# Editing an antibody Fv against a CARD domain-containing protein

The target was a CARD domain-containing protein from Strepsirrhini: MSNKILRKKRNLFIHSVGEGTINALLDDLLEDEVISQEEMYKVKYENSTVMDKARALIDFIIGKGPRASQKFIKHLCEEDPELASKLCLHLGKIGRSQIIFL

The starting Fv, numbered sequentially along each chain, was: VH: QVQLVQSGAEVKETGESLNISCKVSGNITGSRRISWVRQMPGNGLEWMGRIHLNSSRKNYRPSFQGHVTISADKSTSTAYLQWRSLKASDTAMYYCARLSPNNINLDSEEGKRAIWGQGTMVTVSS VL: EIVMTQSPLTLPVTPGAPASISCRSSQSLVFYGGISFLDWYLQKPGQSPQLLIYLASRRQSGVPDRFSGSGSGTDFTLKISRVEAEDVGVYYCMQDMKGIDFGQGTRLEIK

All structures and binding effects here were computed, and none were measured.

## The light-chain aromatics and heavy-chain loops

The first variant combined heavy-chain S to E at position 55 with light-chain F to L at position 31. What the pair did, basically, was cut predicted binding sharply. F31 had nestled against target Q70, I73, K74 and L91, while S55 grazed target D27. The variant could not be placed reliably, but a lost ring and an acid beside D27 were both plausible costs. The starting design remained the parent.

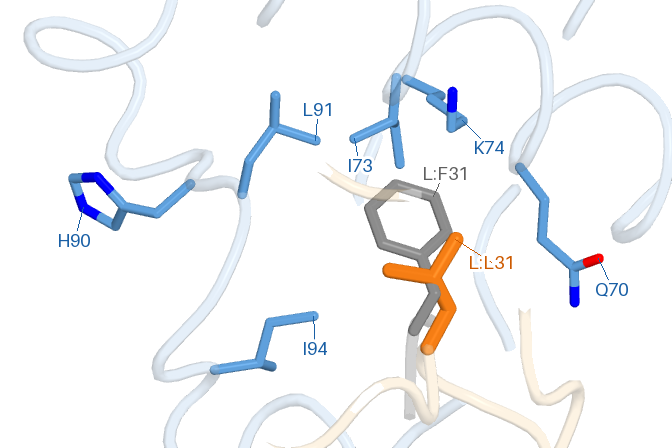
Light-chain F to L at position 31, laid onto the parent's pose near target Q70, I73, K74 and L91, with the old side chain gray, the new one orange and the target blue. Here and below, any dashes link polar atoms that lie close in one sampled model; the text counts only contacts that most of the models share.

When heavy-chain N to K at position 103 and S to H at position 108 were introduced, predicted binding weakened greatly. N103 had hydrogen-bonded to the backbone of target D32, and S108 had brushed target E33. Lysine might seem a natural partner for those acids, but no dependable pose emerged to explain the drop.

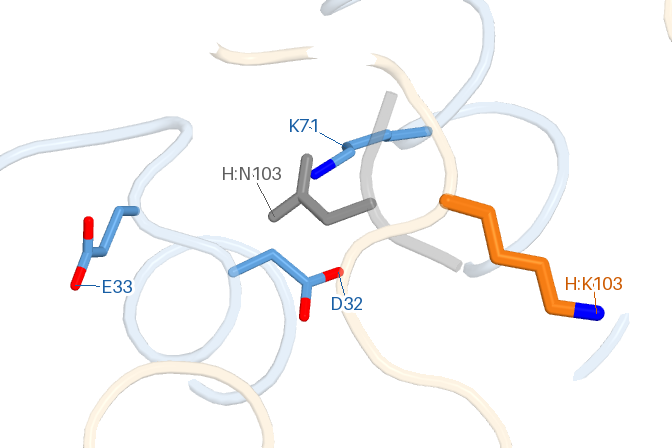
Heavy-chain N to K at position 103, with target D32, E33 and K71.

The model said heavy-chain N to Q at position 54 plus light-chain F to W at position 37 weakened the interface. N54 had skimmed target E31, and F37 had rested against target K74. Both replacements were larger, so crowding was possible, though the variant's placement was too uncertain to tell.

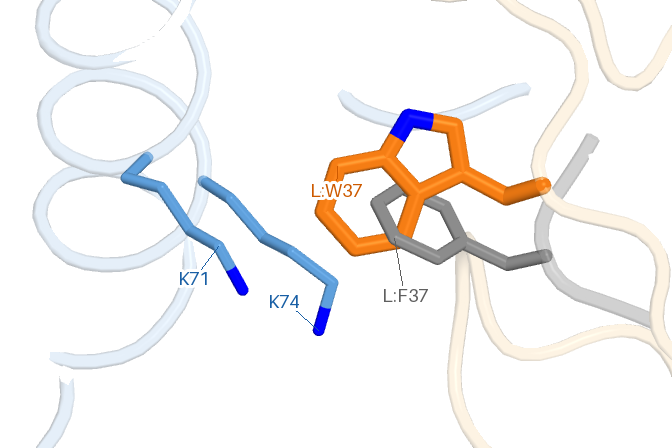
Light-chain F to W at position 37, with target K71 and K74.

What light-chain G to D at position 33 and F to Y at position 37 did together was reduce predicted binding. G33 had lain at the edge of target S2, Q70 and L102. Aspartate put a charge close to the backbone there, and tyrosine added a hydroxyl to the ring by target K74. Without a trustworthy pose, neither could be singled out.

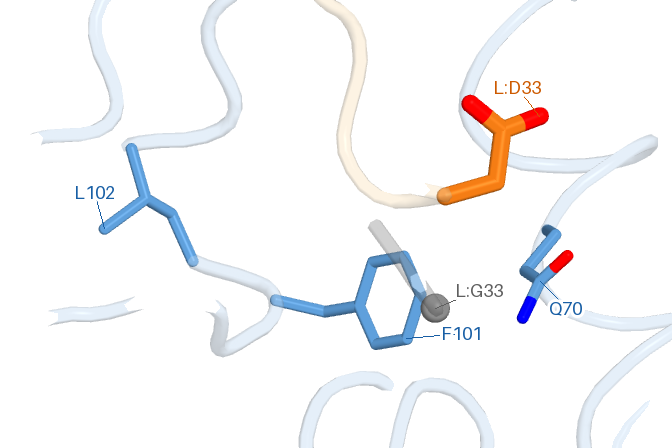
Light-chain G to D at position 33, with target Q70, F101 and L102.

With heavy-chain S to K at position 31 and light-chain Y to W at position 32, binding was predicted to weaken. S31 had only grazed target E31, but Y32 had lain against target I5, I73, I94 and Q98 and hydrogen-bonded to Q70, H90 and Q98. Tryptophan added bulk and removed the hydroxyl, which may have spoiled that fit, although the new contacts were unresolved.

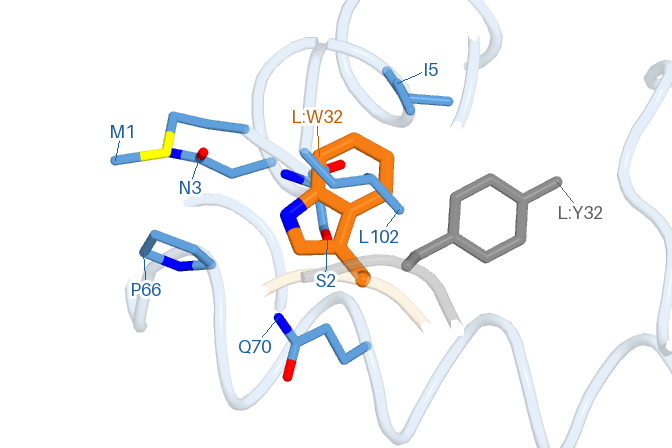
Light-chain Y to W at position 32, laid onto the parent's pose near target S2, I5, P66 and Q70.

According to the model, light-chain Y to K at position 32 plus D to Y at position 96 left binding about as strong. The pose, however, was different. K32 met target Y41 and formed a salt bridge with target E38, away from the tyrosine's site, while position 96 lost its backbone hydrogen bond to target K74. The tie therefore did not show that lysine could fill the original site, and the parent stayed.

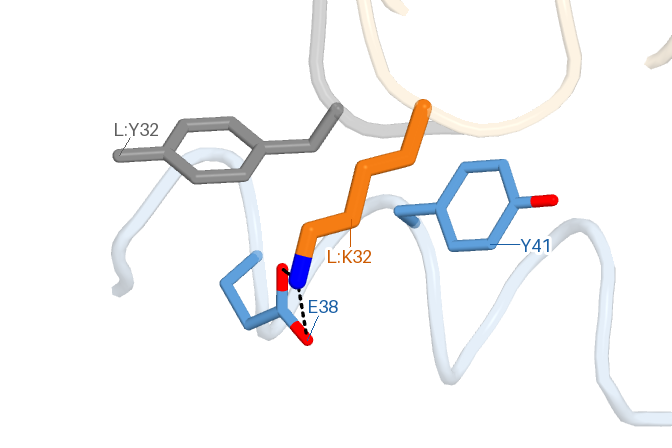
Light-chain Y to K at position 32, with the parent laid onto the new pose beside target E38 and Y41.

The next variant had heavy-chain R to F at position 33, with light-chain F to I at position 37 and M to Y at position 97. What these did was lower predicted binding steeply. R33 had formed salt bridges with target D28, E31 and D32, which phenylalanine cannot do. That was a likely cost, but the residues touching target K74 and G92 changed too, and no reliable pose resulted.

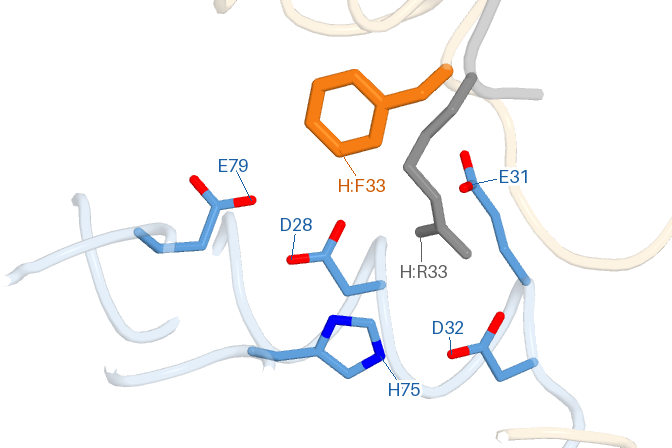
Heavy-chain R to F at position 33, laid onto the parent's pose near target D28, E31 and D32.

Once heavy-chain L to H at position 106 and light-chain Y to F at position 32 went in, predicted binding fell a long way. L106 had leaned against target D32 and E33. Phenylalanine kept the ring of Y32 but lacked its hydrogen-bonding hydroxyl. Either change could have mattered, and the model settled on no clear arrangement.

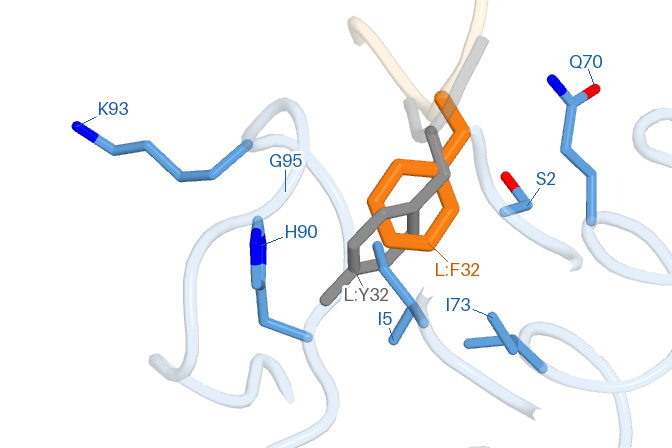
Light-chain Y to F at position 32, with target I5, Q70, I73 and H90.

The model said heavy-chain I to N at position 104 plus light-chain Y to L at position 32 weakened the interface severely. I104 had lain along target R67. The pair gave up nonpolar surface there and an aromatic ring by target I5 and I73, a plausible double cost, although the pose was again uncertain. The starting design was still the parent.

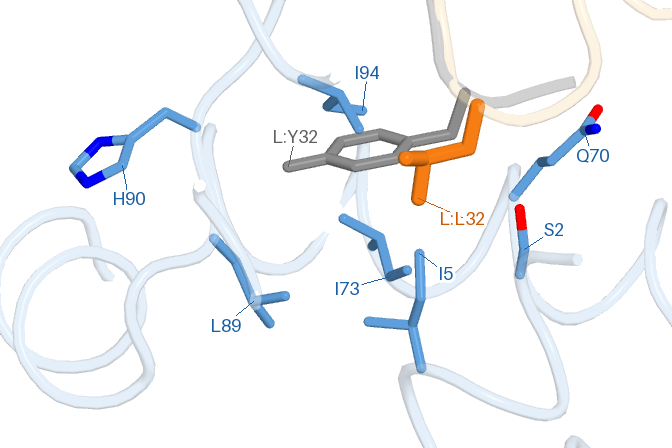
Light-chain Y to L at position 32, with target I5, Q70, I73 and I94.

## Around target L91, D27 and Q70

What heavy-chain E to S at position 109 and light-chain M to L at position 97 did, basically, was boost predicted binding. M97 had touched target G92, whereas L97 sat against target L91, a natural hydrophobic pairing. Light-chain Y32 also gained contact with target L89. Position 109 had no lasting contact either way, though shedding an acid may have helped near an acidic face. Both edits were carried forward in the new parent.

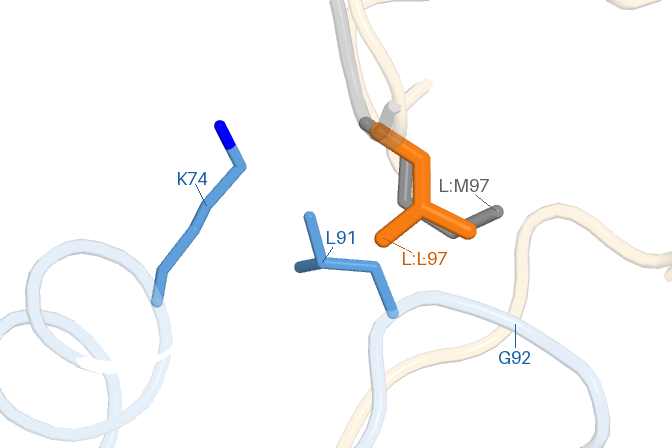
Light-chain M to L at position 97, with target K74, L91 and G92.

When heavy-chain H to F at position 52 and light-chain G to E at position 33 were added, predicted binding improved. H52, which in this parent hydrogen-bonded to target E31, gave way to a ring lying against target D27 and D28. The new glutamate touched target M1 and hydrogen-bonded to S2, including its backbone, perhaps using reach that the earlier aspartate lacked.

The pose shifted as well. Heavy-chain S31 and R33 gained hydrogen bonds to target D27 and E31 respectively, while light-chain Y32 left target L89. Credit could not be divided between the edits, and this variant became the parent.

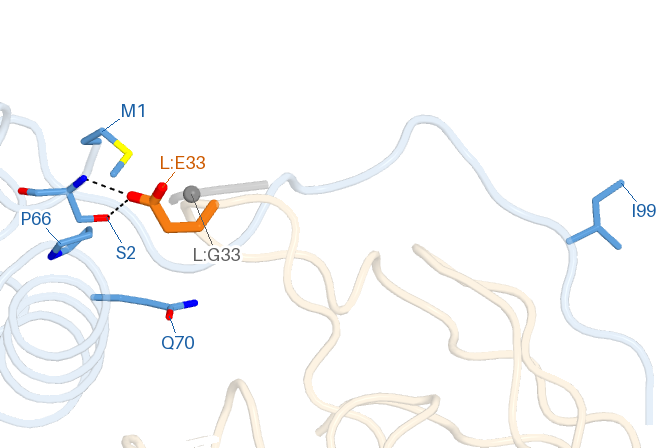
Light-chain G to E at position 33, with target M1, S2, P66 and Q70.

Next came heavy-chain S to Y at position 108 and E to S at position 110, with light-chain F to Y at position 37. The model said they strengthened the interface. Y37 kept the ring against target K74 and turned a simple contact with target Q70 into a hydrogen bond. Y108 just reached target R67, and position 110 stayed out of steady contact.

Heavy-chain S100 and light-chain I35 gained contacts with target E31 and Q70 respectively, although backbone hydrogen bonds to target K71 and Q70 were lost. Y37 had also appeared in a weaker variant, so any benefit probably depended on the surrounding residues. All three edits joined the parent.

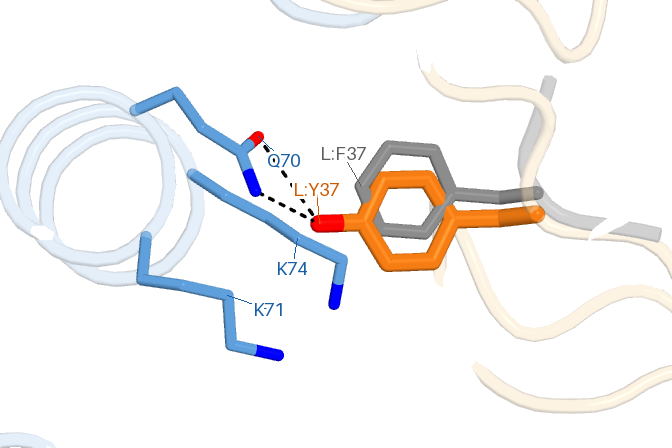
Light-chain F to Y at position 37, with target Q70, K71 and K74.

## The rim and the contacts around target E31 and I73

What heavy-chain T to S at position 29 and L to R at position 106 did, along with light-chain I to V at position 35, was leave predicted binding essentially unchanged. S29 lost faint contacts with target E31 and E33, R106 grazed target R67 just as leucine had, and V35 loosened against target Q70. Heavy-chain I104 picked up target K71. These looked like small trades at the rim, and the parent was retained.

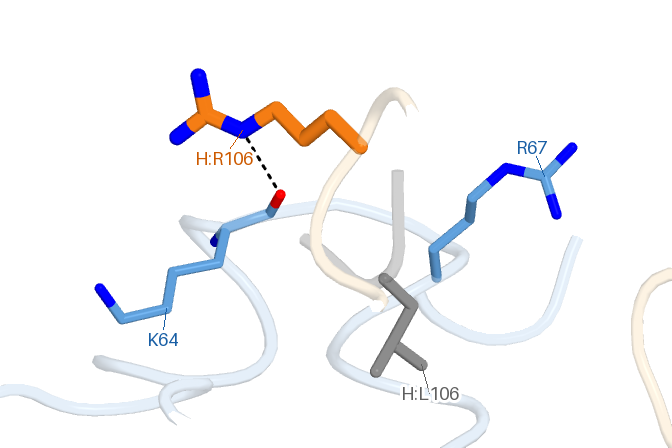
Heavy-chain L to R at position 106, with the parent laid onto the new pose near target K64 and R67.

With heavy-chain G to L at position 30 and light-chain F to M at position 31, binding was predicted to weaken drastically. M31 touched the same target residues as the ring had, and L30 remained marginal. Heavy-chain R33 gained a salt bridge with target D32, but heavy-chain S31 lost its hydrogen bonds to target D27 and E31. Replacing the flexible glycine may have disturbed that loop, or methionine may have filled the ring's site less well.

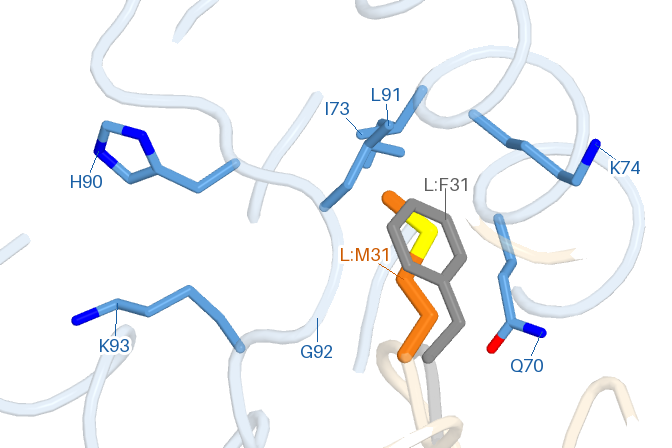
Light-chain F to M at position 31, with target Q70, I73, K74 and L91.

Another variant paired heavy-chain L to K at position 99 and L to R at position 106 with light-chain Y to L at position 32. The model said this greatly weakened the interface. Y32 had covered target S2, I5 and I73, while L32 met I5, Q70 and I73 in a shifted pose. K99 only brushed target E31, and R106 was out of contact. Heavy-chain R33 found salt bridges with target E78 and E79, but these apparently did not offset the hydrogen bonds that heavy-chain S31 and R32 lost to target D27 and E31.

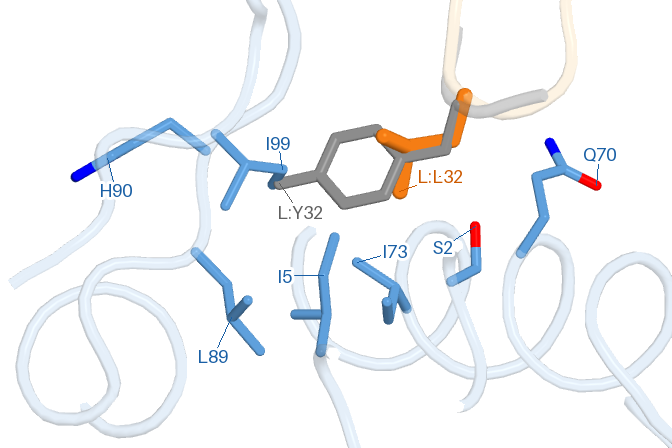
Light-chain Y to L at position 32, with target S2, I5, Q70 and I73.

What heavy-chain R to A at position 33 and L to R at position 106 did, together with light-chain V to L at position 30, was slash predicted binding. None of the new residues held a steady contact. R33 had lain against target E31 and bonded to it through its backbone. The pose moved, and heavy-chain S31 and R32 also lost contacts with target D27 and E31. Since R106 had been tolerated in one variant and V30 was peripheral, losing R33 was the likeliest cause.

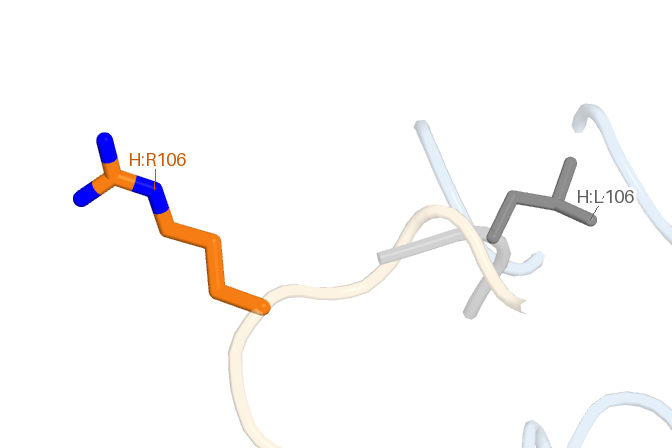
Heavy-chain L to R at position 106, with the parent laid onto the new pose and no target residue near enough to draw.

When heavy-chain R to Y at position 32 and L to K at position 99 were combined with light-chain Y to L at position 32, predicted binding dropped heavily. Heavy-chain position 32 lost its backbone hydrogen bond to target E31, which K99 merely grazed. The light-chain leucine reached target I5, Q70, I73 and I94, but the pose shifted and heavy-chain S31 and R57 lost their bonds to target D27. Hydrophobic contact apparently could not make up for the disrupted polar network, so the parent stood.

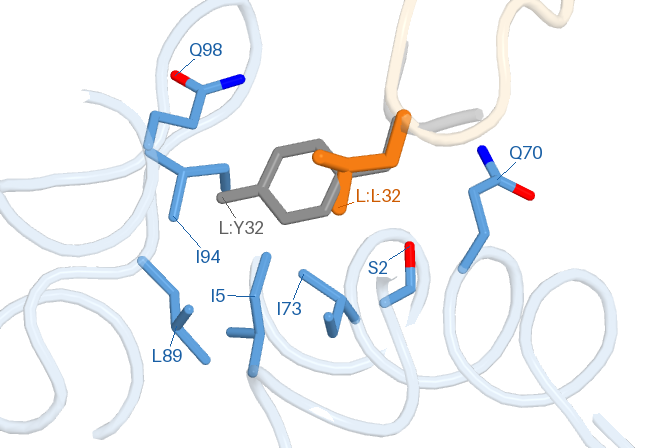
Light-chain Y to L at position 32, with target I5, Q70, I73 and I94.

## What the target wanted from a binder

The best design was the variant that added heavy-chain Y108 and S110 and light-chain Y37, keeping the earlier heavy-chain F52 and S109 and light-chain E33 and L97. Its modelled interface was confident, and it was predicted to bind far better than the start.

Its sequence was: VH: QVQLVQSGAEVKETGESLNISCKVSGNITGSRRISWVRQMPGNGLEWMGRIFLNSSRKNYRPSFQGHVTISADKSTSTAYLQWRSLKASDTAMYYCARLSPNNINLDYSSGKRAIWGQGTMVTVSS VL: EIVMTQSPLTLPVTPGAPASISCRSSQSLVFYEGISYLDWYLQKPGQSPQLLIYLASRRQSGVPDRFSGSGSGTDFTLKISRVEAEDVGVYYCMQDLKGIDFGQGTRLEIK

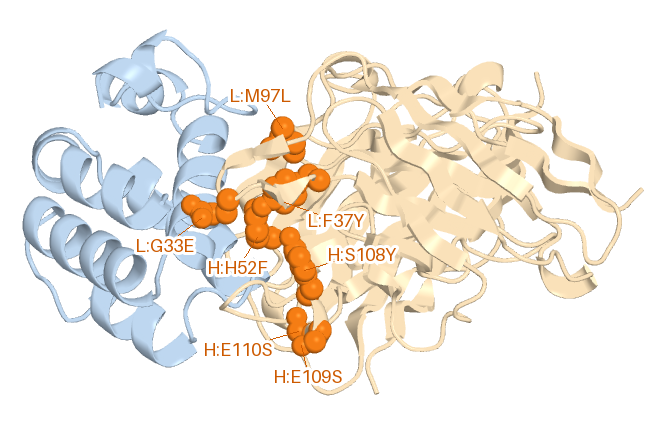
The whole final complex, with the target pale blue, the binder pale orange and side chains that differ from the start as orange spheres.

On the target's acidic face, the predictions favored arginines and small hydrogen-bonding residues. Heavy-chain R50, R57, R98 and R113 formed salt bridges among target D27, D28, E31, E33 and E79. The backbone of heavy-chain S31, R32 and R33 gripped target E31, while F52 covered target D27 and D28.

Across target I5, Q70, I73, K74 and L91, they favored rings and hydrophobic side chains: light-chain F31, Y32, Y37 and L97. Polar groups served the edges, with light-chain E33 bonding to target S2 and the Y37 hydroxyl to target Q70.

The predictions argued against replacing light-chain F31 or Y32, removing heavy-chain R33, or unsettling the heavy-chain loop at positions 30 to 33. They gave no support to adding lysines simply because target acids were nearby. Every edit was tested in company, so these preferences remained inferences about individual positions.